# Mutating a minibinder against a bacterial ArsR-type protein

The target is a bacterial protein containing an ArsR-type helix-turn-helix domain. The sequence used may represent only one domain.

Target sequence: MHVRTIQTLEIIMKGAANKKRIAIISLLSRQNDLDVELIAEKLNISYPSAAAHLQKMHAADIVSKEDDGYFVLHRLTTRGKQLNSLFRRLC

Starting 90-residue minibinder: SDEEREELSEKNYKLAEKFIKYGKIEGAGLAIFAIHYMYADEEEDPDEANLTEEEKEKKREERLKIMKKAYKLLKKELKEVEEEEKKKKQ

This is the structural model for those sequences.
């Protein structure tokens, strides 16, 4: 068994293992290019909470950011899409 | 309890190792996810700043209960994988 494989899964799953982050993954699977304010509104969570979770997800390469000069827009990366598919198996 | 979470974490690490042995990365990923989900309360969240210790403990027990169910499902899935591999050795 490869220790490197477990370590890689730890990084990815630690970035996703939270009820709000699972909800963000599901939301972004349906609707691309959302800023923090809109994500917080759609999920009925505070702006600071949404921002903190998105930062953790970005650090784990689950979401990507694009700054268009007015807003910082979020979408799922390939890893984020794979996580969405995986989590649907638990539902 | 803390003892139950630690025991379940060890069990999930063992499941992850077995899933990896059979090339089932998704099952291993779910086992690792369950470990970190049980300990999600260790993260700071501005929306949870005003929870009492009693409310926090209730949430910890709810997460543990859910992950015990997930462990049972993953263990069942691993048994199915092991049976498929047994058939391939004929």

The site is mostly helical. It includes nonpolar target residues such as Leu9, Met13, Ile22, Leu86, Phe87 and Leu90, and polar ones such as Glu10, Asn18, Lys20, Arg21, Ser49, His53 and Lys56.

All structures and binding outcomes here are computed, not measured. Each round mutates the reference, the best binder design so far, and is compared with it.

## Round 1

Ala28Pro + His36Thr + Glu43Pro + Glu77Leu gives a far poorer predicted binder. In helix 2, Thr36 lacks the histidine's hydrogen bond to target Glu10. Loop residue 43 loses salt bridges to target Arg21 and Lys56, although binder Glu42 takes these over, and helix 3 residue 77 loses its bridge to target Arg89. Pro28 may also distort helix 2.

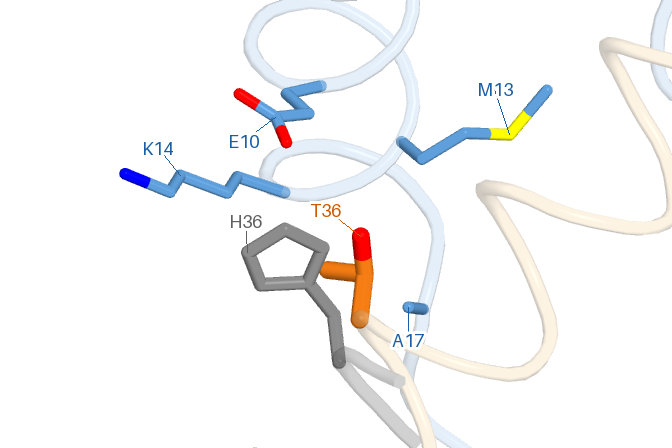
His36Thr near target Glu10, Met13, Lys14 and Ala17, with the old side chain gray, the new one orange and target residues blue. Each close-up shows one of several predicted models, with close polar atoms joined by dashes; only those that persist from model to model count as bonds in the text.

## Round 2

Ile32Ser + Phe33His + Glu44Asp is also a far poorer predicted binder, and no reliable complex emerges. In the reference, helix 2 residue Ile32 lies against target Leu9, Glu10 and Met13, and Phe33 against target Met13, Ala17, Ile22 and Phe87. Polar replacements probably suit this largely nonpolar surface badly. Loop residue Glu44 only grazes target Lys56 before mutation.

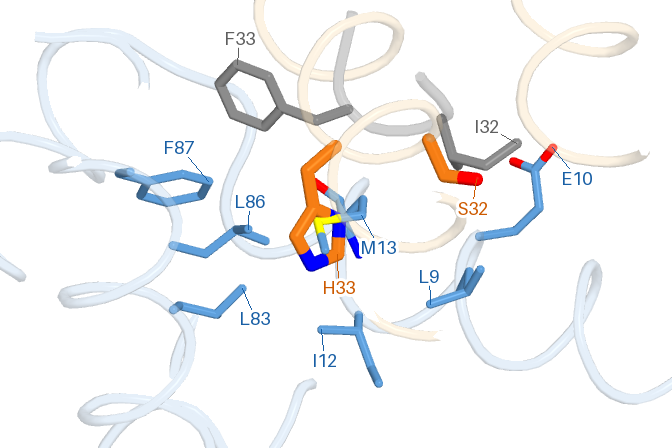
Phe33His and Ile32Ser, with the variant laid onto the earlier design's pose, near target Leu9, Met13 and Phe87.

## Round 3

With Ala28Val + Leu30Thr + Glu43Phe, the design is a much poorer predicted binder. Val28 gains contact with target Leu9, but the smaller Thr30, also in helix 2, keeps target Leu90 and loses Leu86. Phe43 trades its salt bridges for packing against target Ala52, His53 and Lys56, perhaps a poor exchange on a positively charged surface.

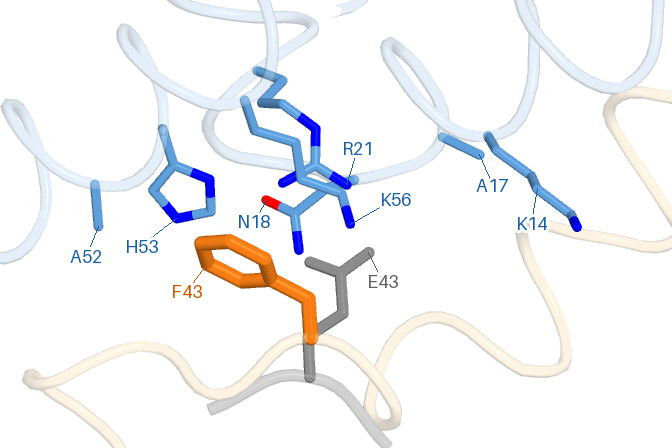
Glu43Phe near target Arg21, Ala52, His53 and Lys56.

## Round 4

Leu30Lys + Asp47Tyr + Glu77Ala yields a far poorer predicted binder. Lys30 loses target Leu90 and brings a positive charge near target Arg89, just as that arginine loses binder Glu77. In the loop, Tyr47 rests on target Pro48 and Ser49 without the aspartate's salt bridge to target Lys20 or hydrogen bonds to target Ser46. Binder Asp45 also lets go of that lysine.

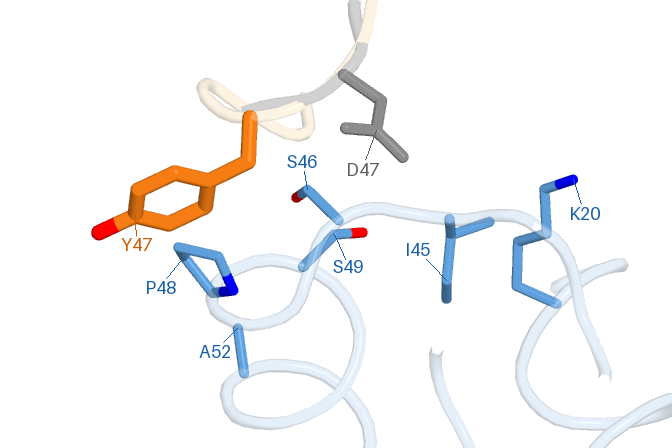
Asp47Tyr near target Lys20, Ser46, Pro48 and Ser49.

## Round 5

The Gly29Leu + His36Ala + Tyr37Ile + Glu48Asp variant is a much poorer predicted binder. In helix 2, Tyr37 spans target Ala17, Asn18 and Ile22, whereas isoleucine reaches only the alanine. Ala36 and binder Tyr13 both lose target Glu10. These losses plausibly outweigh the gains, which include Leu29 meeting target Leu9 and Asp48 brushing target Lys20.

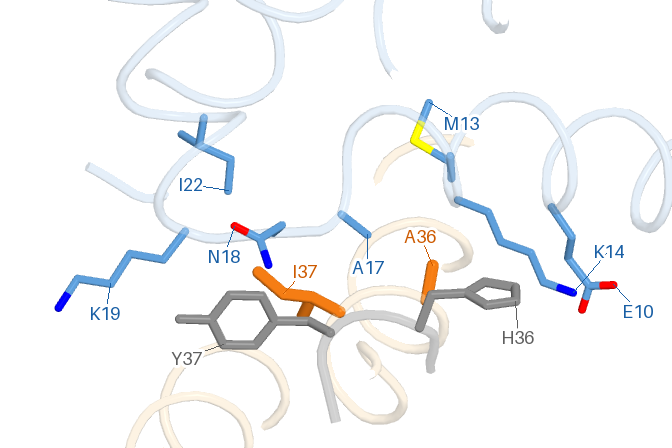
Tyr37Ile and His36Ala near target Glu10, Met13, Ala17, Asn18 and Ile22.

## Round 6

Glu17Lys + Glu26Leu + Ala28Gln produces a far poorer predicted binder with no dependable binding mode. Of the original residues, Glu26 in helix 2 is the most engaged, touching target Leu86 and pairing with target Arg89. Leucine cannot supply that charge, but the other mutations may contribute too.

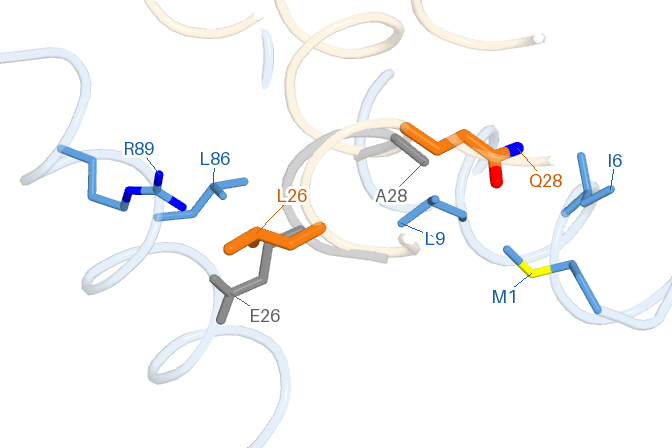
Glu26Leu and Ala28Gln near target Leu9, Leu86 and Arg89.

## Round 7

Ala40Asp + Lys59Glu + Ala70Ile gives a better predicted binder and becomes the reference. Loop residue 40, previously just skimming the target, now hydrogen-bonds to target Asn18, whose amide is a natural partner for a carboxylate. In helix 3, the larger Ile70 reaches target Leu90, while Glu59 has no persistent contact. The individual contributions cannot be separated.

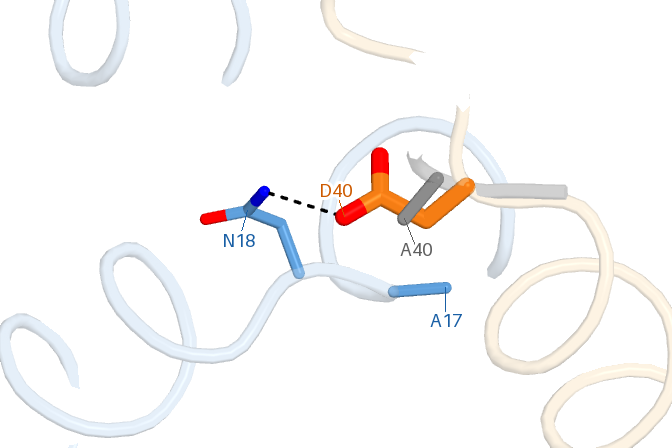
Ala40Asp beside target Ala17 and Asn18.

## Round 8

Ile32Asp + Tyr37Lys + Glu44Asp makes a far poorer predicted binder, which cannot be placed reliably on the target. Charges replace the side chains covering target Leu9, Met13, Ala17 and Ile22, and burying them would probably be costly. Position 44, which in this reference pairs with target Lys56, is also shortened.

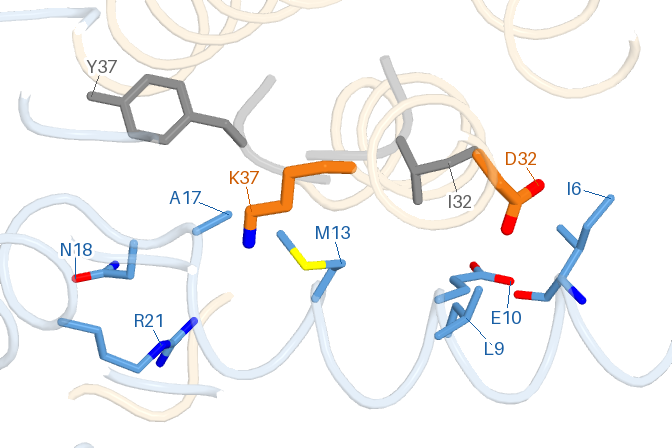
Ile32Asp and Tyr37Lys near target Leu9, Glu10, Met13, Ala17 and Asn18.

## Round 9

A much poorer predicted binder results from Ile25Leu + Asp45Ser + Asp47Met. The two loop aspartates share target Lys20, with Asp45 hydrogen-bonding to target Ser49 and His53, and Asp47 to target Ser46. Neither replacement holds a contact, and binder Pro46 also leaves the target, suggesting that the acids anchor this stretch. In helix 2, Leu25 loses target Leu9.

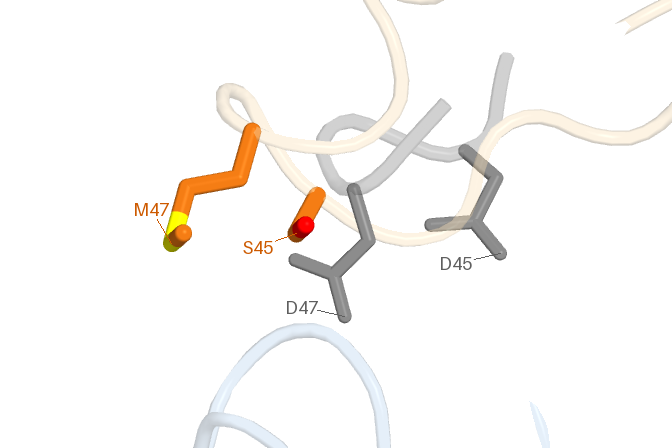
Asp47Met and Asp45Ser, with the old binder laid onto the new pose and no target residue close enough to be drawn.

## Round 10

Gly29Ala + His36Glu + Leu78Ile is a comparable predicted binder, so the reference is unchanged. Glu36 gains a salt bridge to target Lys14 but puts like charge beside target Glu10, which loses its hydrogen bonds to binder residues 13 and 36. These effects may cancel. Ala29 touches the target only lightly, and Ile78 in helix 3 has no lasting contact.

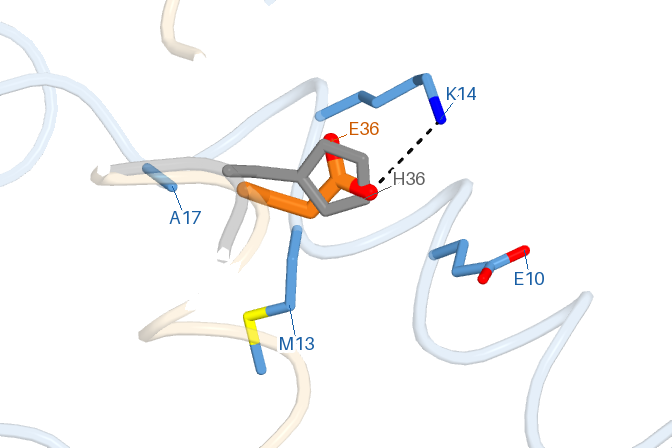
His36Glu near target Glu10, Met13, Lys14 and Ala17.

## Round 11

Ile25Val + Glu42Pro + Glu77Met gives about as good a predicted binder as the reference, and is not kept. Loop residue 42 gives up salt bridges to target Arg21 and Lys56, Met77 loses target Arg89, and Val25 withdraws slightly from target Leu9. These contacts therefore appear dispensable here.

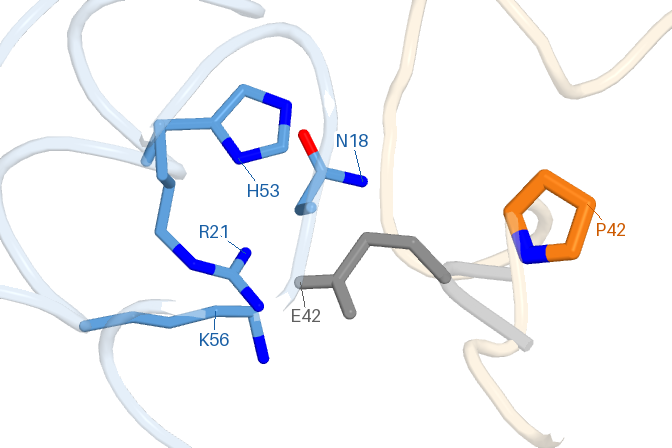
Glu42Pro near target Asn18, Arg21, His53 and Lys56.

## Round 12

Glu26Met + Gly29Ile + Phe33Trp + Ala70's successor mutation Ile70Leu gives a far poorer predicted binder. Trp33 keeps the phenylalanine's partners and hydrogen-bonds to the backbone of target Ala16, while Ile29 meets target Leu9 and Met13. However, Met26 and binder Glu77 both lose target Arg89, and Leu70 loses target Leu90. Those losses, or crowding along helix 2, could be responsible.

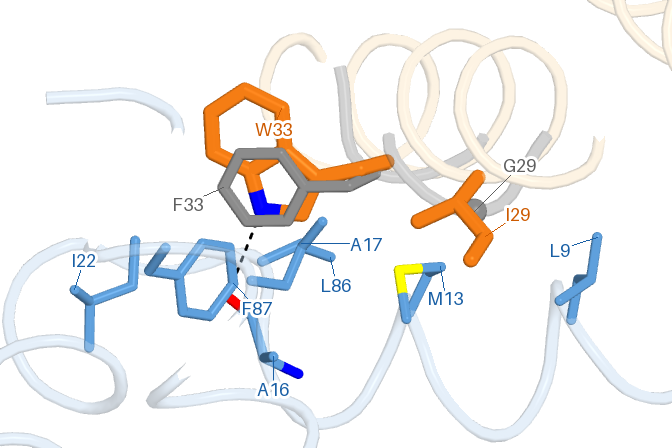
Phe33Trp and Gly29Ile near target Leu9, Met13, Ala16, Ile22 and Phe87.

## Round 13

With Ile32Asn + Phe33Trp + Asp40Trp, the design is a much poorer predicted binder. Trp33 again makes extensive contact, but the polar Asn32 retains only target Met13, and Trp40 loses the hydrogen bond to target Asn18. Binder Tyr13 also disengages from target Ile6 and Glu10.

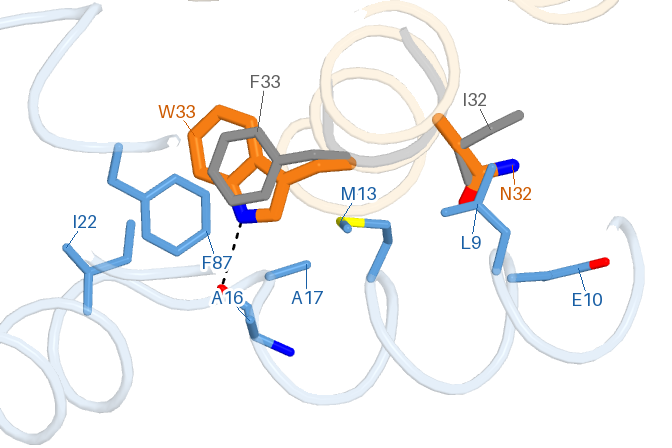
Phe33Trp and Ile32Asn near target Leu9, Glu10, Met13, Ala16 and Phe87.

## Round 14

Gly29Ala + His36Glu + Glu42Leu + Leu78Ile is a better predicted binder, and all four mutations enter the reference. It differs from the round 10 variant only by Glu42Leu, which therefore makes the difference in this background. The contacts do not explain why: Leu42 loses the salt bridges to target Arg21 and Lys56 and gains no stable partner. Binder Glu36 pairs with target Lys14, and binder Asp40 with target Arg21, but both also do so in round 10.

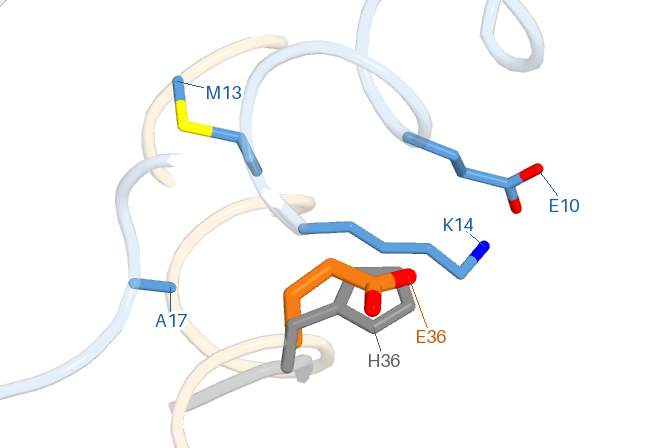
His36Glu among target Glu10, Met13, Lys14 and Ala17.

## Round 15

Leu30Phe + Phe33Trp + Glu44Arg + Asp47Leu yields a poorer predicted binder. Phe30 keeps target Leu86 and Leu90, while Trp33 gains target Ala16 but loses Leu90. Arg44 cannot pair with target Lys56, and Leu47 forfeits the polar bonds to target Lys20 and Ser46. Binder Glu26 and Asp40 lose their salt bridges too, so weaker charge pairing is a plausible cause.

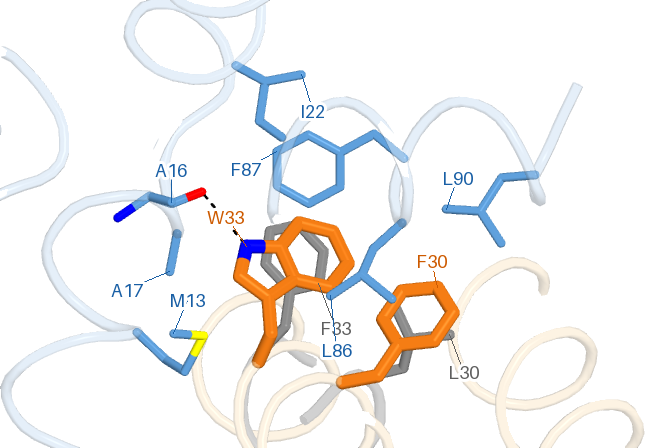
Phe33Trp and Leu30Phe near target Met13, Ala16, Leu86, Phe87 and Leu90.

## Round 16

The Ala16Val + Asp45Glu + Glu59Asn variant is a poorer predicted binder. In helix 1, Val16 gains target Ile6, and Glu45 preserves the aspartate's polar bonds. Asn59 loses the salt bridge to target Lys19 that Glu59 forms in this reference. That loss may matter, as may the longer acid at 45, which coincides with binder Asp47 losing contact with target Ser49.

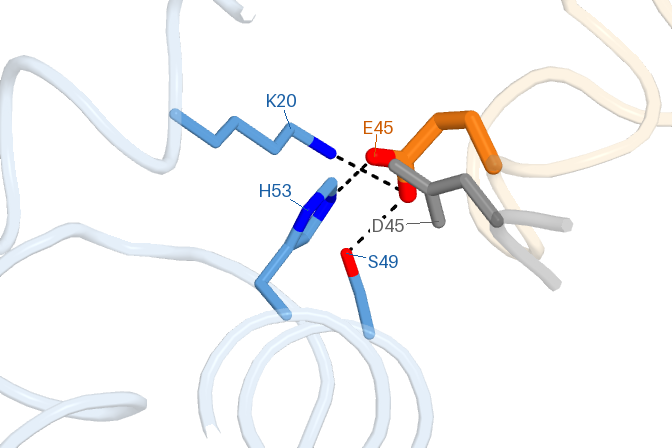
Asp45Glu near target Lys20, Ser49 and His53.

## Final design

The best design comes from round 14 and carries Gly29Ala + His36Glu + Ala40Asp + Glu42Leu + Lys59Glu + Ala70Ile + Leu78Ile. It is a far better predicted binder than the start, with a confidently modelled interface.

Final sequence: SDEEREELSEKNYKLAEKFIKYGKIEGAALAIFAIEYMYDDLEEDPDEANLTEEEKEKEREERLKIMKKIYKLLKKEIKEVEEEEKKKKQ

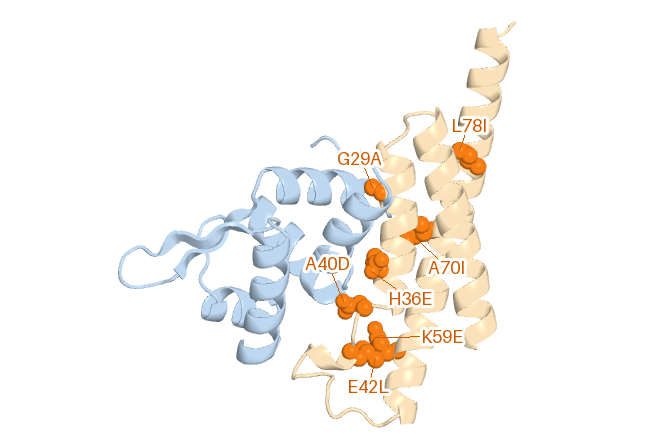
The whole final complex, with the target pale blue, the binder pale orange and side chains that differ from the start as orange spheres.

## What the predictions favor

The predictions favor a hydrophobic face on binder helix 2, with Leu30, Ile32, Phe33 and Tyr37 covering target Leu9, Met13, Ala17, Ile22, Leu86, Phe87 and Leu90. Ile70 extends this face from helix 3. At position 29, alanine is accommodated, whereas leucine and isoleucine appear only in poorer variants.

Around that face, acidic side chains are favored. Binder Asp45 and Asp47 engage target Lys20 and nearby polar groups, and binder Asp40 engages target Asn18 and Arg21. Binder Glu26, Glu44 and Glu59 pair with target Arg89, Lys56 and Lys19, respectively. Not every salt bridge is needed: Glu77 appears replaceable, and leucine is preferred to glutamate at 42 in the final background.

The predictions argue against polar residues at 32, replacing the aromatic rings at 33 or 37, removing the charge at 26 or 47, and placing positive charges beside the target's own. Tryptophan at 33 adds a hydrogen bond yet appears only in poorer predicted binders. Because mutations come in groups, these preferences are mostly inferences from recurring patterns.